Engineer: The target is the carrier domain of mitochondrial acyl carrier protein from Saccharomyces cerevisiae. The site is a largely helical surface where hydrophobic side chains lie among acidic ones.

Target sequence: DQVSQRVIDVIKAFDKNSPNIANKQISSDTQFHKDLGLDSLDTVELLVAIEEEFDIEIPDKVADELRSVGETVDYIASNP

Starting nanobody: DVQLVESGGGSVQAGGSLRLSCAASGKDAEILILGWFRQAPGKEREGVAAGRTKRGRTYYADSVKGRFTVSLDNAENTVYLQMNSLKPEDTALYYCAALVVRRDPSGENIFEKYWGQGTQVTVSS

Backbone model:
């Protein structure tokens, strides 16, 4: 719950770099590419920001598989 | 604030090479990623390549993998893009970009993205 909200807050703070994010409701089903219009490099930048926010490291192999908000939240919750 | 100054753009024939550079300057901000985006006329901006300042990782768009190499000089806060085997499709305005983190007075992270003014790359057939 709190992890989900912090992830969403990072995404929204990041939205100054993508107008698609500013006007969208973000839920666990929200997908980075399909719903937010992020290309692969945009997604890398977002996940690096999430690593910084939670002071964690997301291995490249895992980062390549994280395609939605919910998947990202699940990873963070499983790796405190 | 972070300031980004690009150089190295120009015109080249297909198959040629160019090297772009971008120097980042600024205080009281931590740069997380330095990288390159490009925008061709009538198209949306797309990510090209980037380097992470921590851990030395690099990332590439599929369209440039194997032809372009990004590198960082952390001591000079400078990112380079070596572009080989250039194609007319690589013609675009190339922007240096930086992802930065700052802390606001309440201690929360603020993520910001800074952009250079762009340098033109033109590849003729």
């Amino acid at each position: 719950d709190q992890v989900s909200q912090r992830v969403i807050d990072v995404i929204k703070a990041f939205d100054k770099n993508s107008p698609n994010i500013a006007n969208k409701q973000i839920s666990s089903d929200t997908q980075f590419h399909k719903d937010l219009g992020l290309d692969s490099l945009d997604t890398v930048e977002l996940l690096v920001a999430i690593e910084e926010e939670f002071d964690i490291e997301i291995p490249d192999k895992v980062a390549d598989e994280l395609r939605s908000v919910g998947e990202t939240v699940d990873y963070i919750a499983s790796n405190p | 604030d972070v300031q980004l100054v690009e150089s190295g753009g120009g015109s080249v024939q297909a198959g040629g090479s160019l090297r772009l550079s971008c120097a980042a300057s600024g205080k009281d901000a931590e740069i997380l990623i330095l990288g390159w985006f490009r925008q061709a006329p009538g198209k949306e901006r797309e990510g090209v390549a980037a380097g992470r300042t921590k851990r030395g990782r690099t990332y590439y768009a599929d369209s440039v993998k194997g032809r372009f190499t990004v590198s960082l000089d952390n001591a000079e806060n400078t990112v380079y893009l070596q572009m080989n085997s250039l194609k007319p499709e690589d013609t675009a305005l190339y922007y240096c970009a930086a992802l930065v983190v700052r802390r606001d007075p309440s201690g929360e992270n603020i993520f910001e993205k800074y952009w250079g003014q762009g340098t033109q790359v033109t590849v003729s057939s």

Analyst: Every structure and binding effect we discuss is a computational prediction, not a measurement. Numbering runs sequentially along each chain, not by an antibody scheme. Each variant is compared with the parent sequence, the best design so far.

Engineer: Weaker or stronger: the binder with I33M+K113R?

Analyst: Stronger, by prediction, so both mutations carry forward. In CDR1, M33 keeps isoleucine's contacts with target E45 and V48 and adds V44. In CDR3, R113 retains the salt bridge to target E45, adds one to D42 and rests against F14. Either mutation could be responsible.

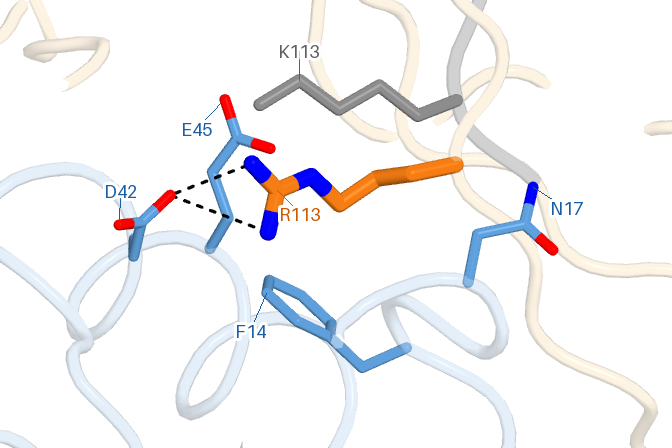
K113R, with the old side chain gray, the new one orange, and target F14, N17, D42 and E45 blue. Only one of the repeated predictions is pictured each time, with dashes for its possible hydrogen bonds; the text follows the consensus of the predictions, so the two can differ.

Engineer: Would the R113Y variant hurt the binder's grip on the target?

Analyst: Yes, it is expected to weaken binding. Tyrosine hydrogen-bonds to target E45 but gives up both salt bridges and the F14 contact. This acidic spot seems to prefer a positive charge.

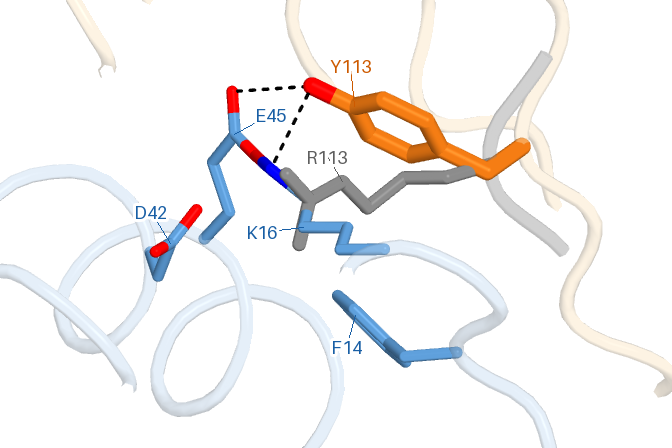
R113Y beside target F14, K16, D42 and E45.

Engineer: True or false: relative to the parent sequence, Y59M+V101Y would favor binding.

Analyst: False; predicted binding falls sharply. In CDR2, M59 touches target V44 as tyrosine does, while in CDR3, Y101 loses valine's contact with target E52. The larger ring may not fit, though the two effects cannot be separated.

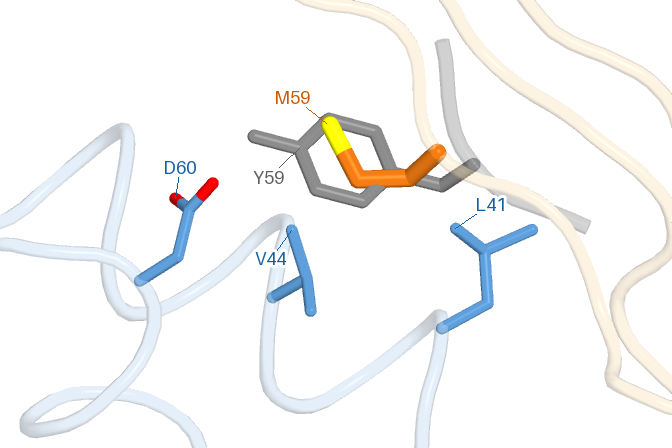
Y59M beside target L41, V44 and D60.

Engineer: Would Y59F disrupt binding?

Analyst: No, modelled binding looks undisturbed, and the parent sequence stays. Phenylalanine keeps the contact with target V44 and adds L41, suggesting that the tyrosine hydroxyl contributes little.

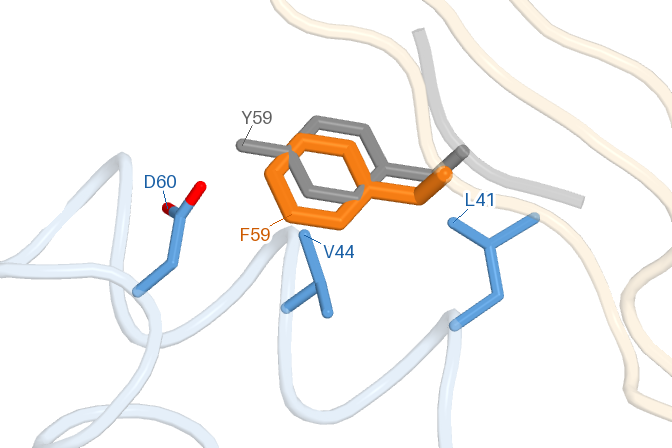
Y59F beside target L41, V44 and D60.

Engineer: For N109F+F111Y, which way does binding move, if at all?

Analyst: Steeply downward, in the prediction. In CDR3, F109 trades a hydrogen bond to target E53 for packing. Y111 hydrogen-bonds to that glutamate instead and reaches target A13, while binder V101 loses target E52. Added aromatic bulk may sit poorly among these carboxylates.

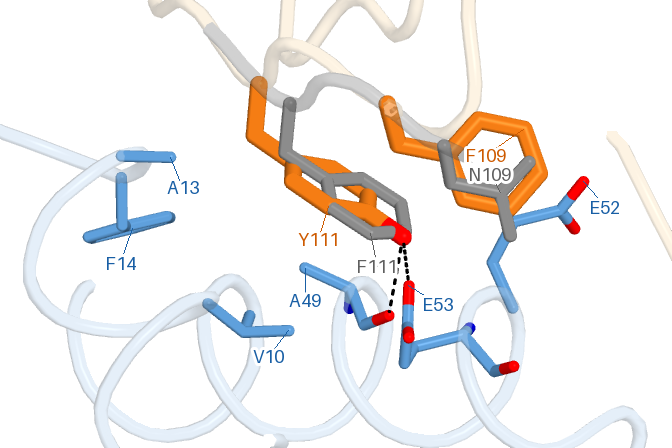
N109F+F111Y with target V10, A13, F14, A49, E52 and E53.

Engineer: Would the R55D variant bind more weakly than the parent sequence, or more strongly?

Analyst: More strongly, the prediction says, and it carries forward. This CDR2 position loses its salt bridge to target E57, and the aspartate finds no lasting partner. Binder M33 and R52 also lose some packing, so the contacts do not explain the gain.

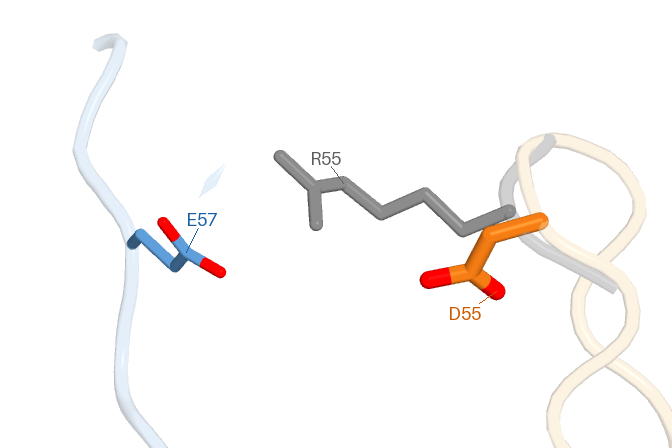
R55D beside target E57.

Engineer: Weaker or stronger with L32Y+R57Y?

Analyst: Much weaker, as computed. In CDR1, Y32 still lies against target V48 and E52 and gains a hydrogen bond to E52. In CDR2, Y57 touches target D60 but cannot keep arginine's salt bridge, and binder N109 loses its hydrogen bond to target E53. Those polar losses may outweigh the gain.

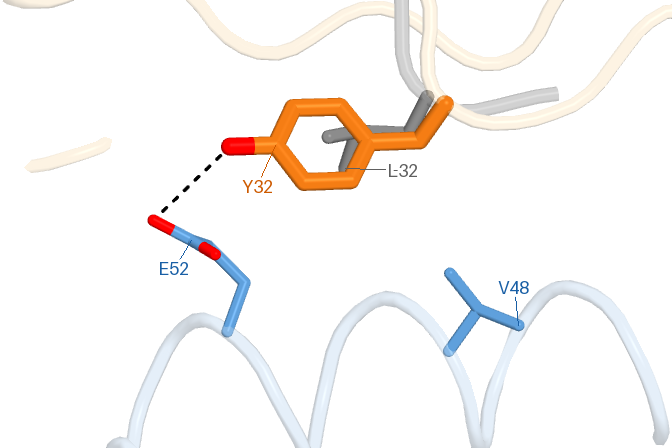
L32Y beside target V48 and E52.

Engineer: Would N109R+F111H hurt the binder's grip?

Analyst: No, it is predicted to improve it, and both mutations join the parent sequence. Where asparagine hydrogen-bonds to target E53, R109 bonds to the backbone of E52 and E53 and forms salt bridges with target E52 and D55. H111 gives up phenylalanine's contact with target V10 but hydrogen-bonds to E52 and the A49 backbone, while its own backbone bonds to that of target F14. Together they seem to suit a patch rich in hydrogen-bond acceptors.

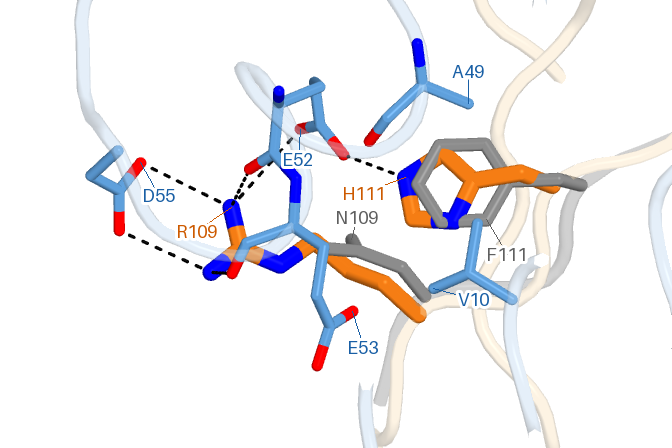
N109R+F111H with target V10, A49, E52, E53 and D55.

Engineer: True or false: A50V+R109L would favor binding.

Analyst: False; it is expected to disfavor binding. In CDR2, V50 adds target E45 to its L41 contact. But L109 keeps none of arginine's interactions, and binder H111 loses its hydrogen bonds to target A49 and E52. Breaking that network is a plausible cause.

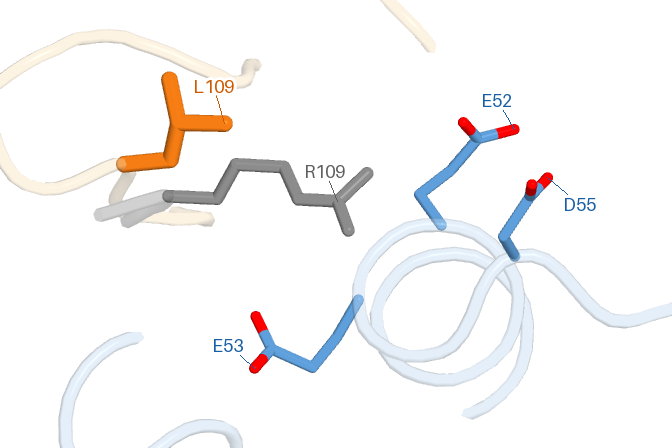
R109L beside target E52, E53 and D55.

Engineer: Would Y59N+L99I disrupt binding?

Analyst: Yes, severely, in the prediction. N59 still meets target V44. In CDR3, I99 keeps target F14 and E45 but no longer reaches V48 and A49. Branching nearer the backbone may spoil the fit, though losing the ring at binder position 59 could also matter.

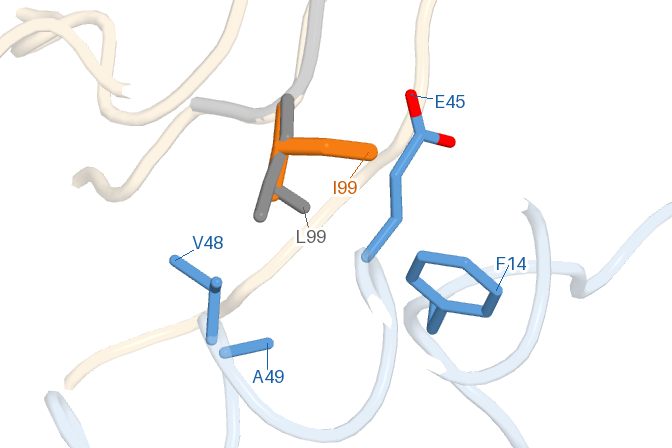
L99I beside target F14, E45, V48 and A49.

Engineer: For L99Y alone, what is the direction of any change?

Analyst: Downward: computed binding deteriorates greatly. Tyrosine keeps target F14 and A49 but loses E45 and V48, and binder H111 loses its hydrogen bonds. The ring appears too large for a space that leucine fills well.

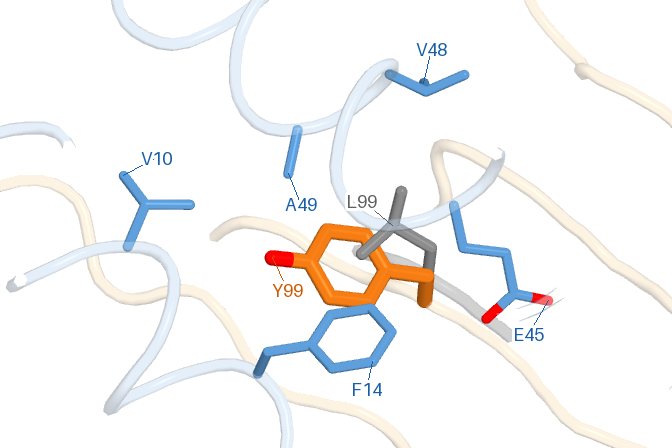
L99Y beside target V10, F14, E45, V48 and A49.

Engineer: Would the R113K variant bind more weakly or more strongly?

Analyst: Far more weakly, by prediction. In the current parent sequence, R113 forms salt bridges with target D15, D42 and E45. Lysine gains a backbone hydrogen bond to target F14 but misses D15. Charge alone seems insufficient; arginine's broad guanidinium group can probably span these acids better.

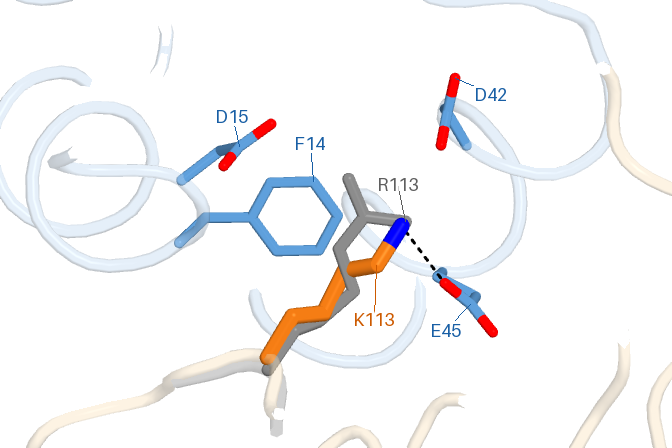
R113K beside target F14, D15, D42 and E45.

Engineer: Weaker or stronger: the binder with A50I+R113N?

Analyst: Much weaker, as modelled. I50 extends its packing from target L41 to V44 and E45. N113 hydrogen-bonds to the backbone of target F14 but forms no salt bridges. The extra packing apparently cannot make up for the missing charge.

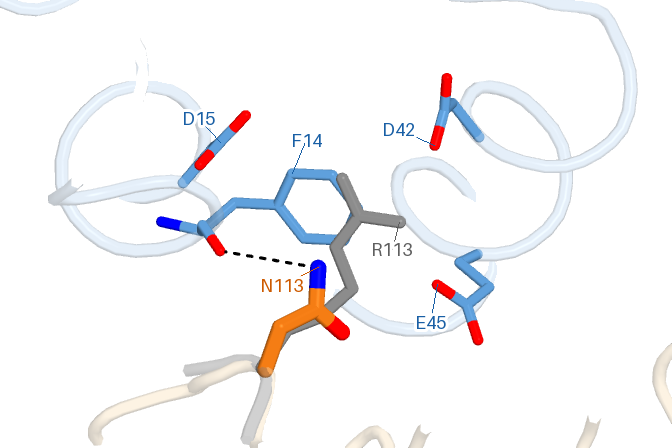
R113N beside target F14, D15, D42 and E45.

Engineer: Would H111F+R113K hurt the binder's grip?

Analyst: Yes, predicted binding weakens greatly. Both mutations restore starting residues. F111 regains target V10 but lacks histidine's hydrogen bonds, and K113 loses target D15 and F14. Since R113K is so costly alone, the share due to H111F is unclear.

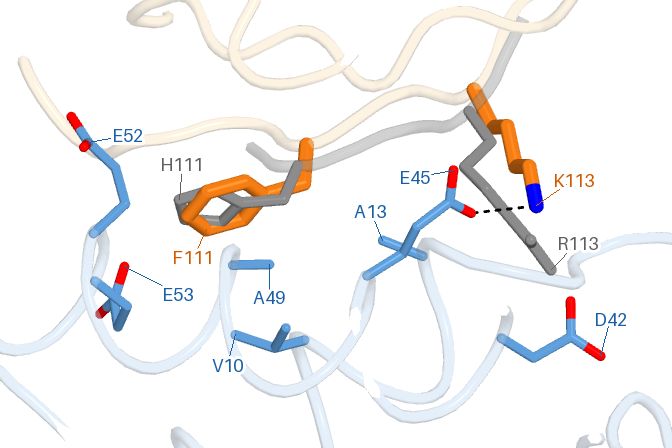
H111F+R113K with target V10, A13, D42, E45, A49, E52 and E53.

Engineer: True or false: R52P+L99P would favor binding.

Analyst: False; computed binding drops steeply. In CDR2, P52 loses the salt bridge to target E51, while P99 retains only target E45 from leucine's contacts. Proline also constrains the backbone and may distort both loops, consistent with binder H111 losing its bonds to the target backbone.

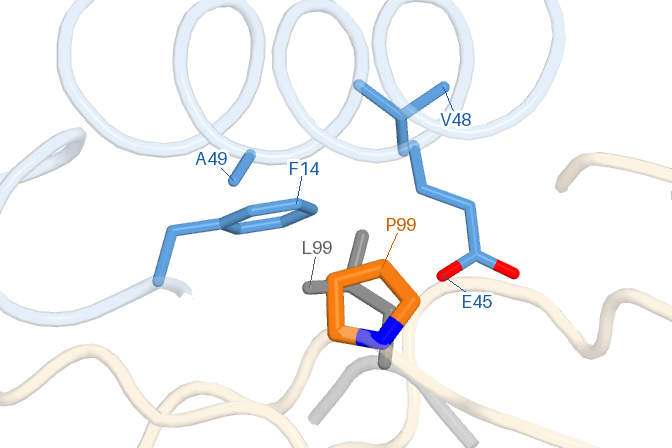
L99P beside target F14, E45, V48 and A49.

Engineer: Would R109K+R113K disrupt binding?

Analyst: Yes, it is predicted to weaken it. K109 holds target E52 but loses E53 and D55, and K113 again misses target D15, so each lysine engages fewer acids than arginine. The contacts do not explain why the drop is smaller than with R113K alone.

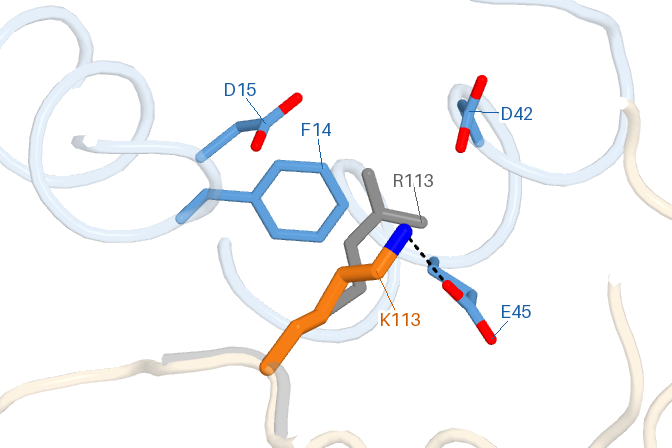
R113K beside target F14, D15, D42 and E45.

Engineer: For M33L+R113G, which way does binding move, if at all?

Analyst: Far downward, as modelled. L33 keeps target E45 but loses V44 and V48, and G113, with no side chain, makes no lasting contact. Binder F37 and A50 also lose target L41, suggesting that the interface loosens more widely.

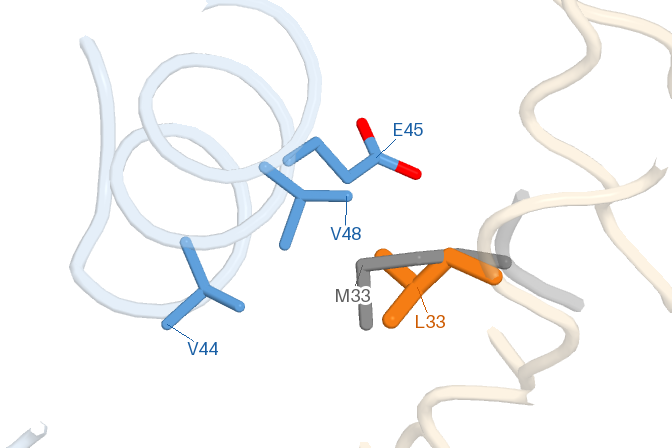
M33L beside target V44, E45 and V48.

Engineer: Which design comes out best overall?

Analyst: The one carrying I33M+R55D+N109R+F111H+K113R. It is predicted to bind far better than the starting nanobody, and its interface is modelled with confidence.

Its sequence: DVQLVESGGGSVQAGGSLRLSCAASGKDAEILMLGWFRQAPGKEREGVAAGRTKDGRTYYADSVKGRFTVSLDNAENTVYLQMNSLKPEDTALYYCAALVVRRDPSGERIHERYWGQGTQVTVSS

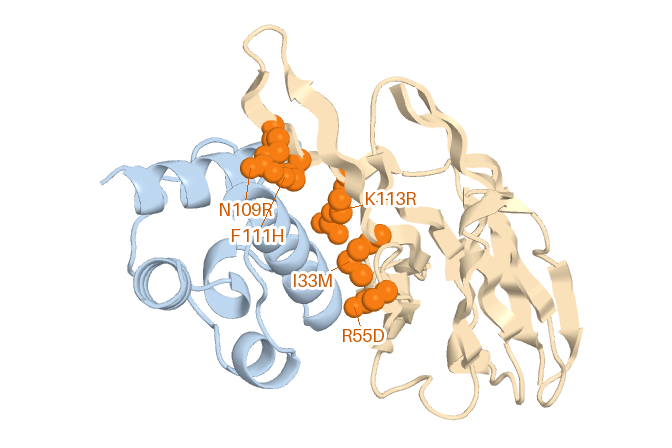
The final complex, with the target pale blue, the binder pale orange and the side chains that differ from the start as orange spheres.

Engineer: What does this target want from a binder?

Analyst: The predictions favor a snug hydrophobic center flanked by positive charges and hydrogen-bond donors, largely from CDR3. The clearest cases are arginine at binder position 113, spanning target D15, D42 and E45, and leucine at 99, fitted against target F14, E45, V48 and A49. Binder R109 and H111 are favored as a pair around target E52 and E53. Binder M33 covers target V44 and V48, though its own effect is never isolated.

Binder R52 and R57 supply further salt bridges, framework F37 rests on target L41, and position 59 accepts tyrosine or phenylalanine. Positive charge is not favored everywhere, since binder position 55 does better with aspartate than arginine.

The predictions argue against replacing R113, even with lysine, changing the shape of L99, or trading salt bridges for extra hydrophobic packing.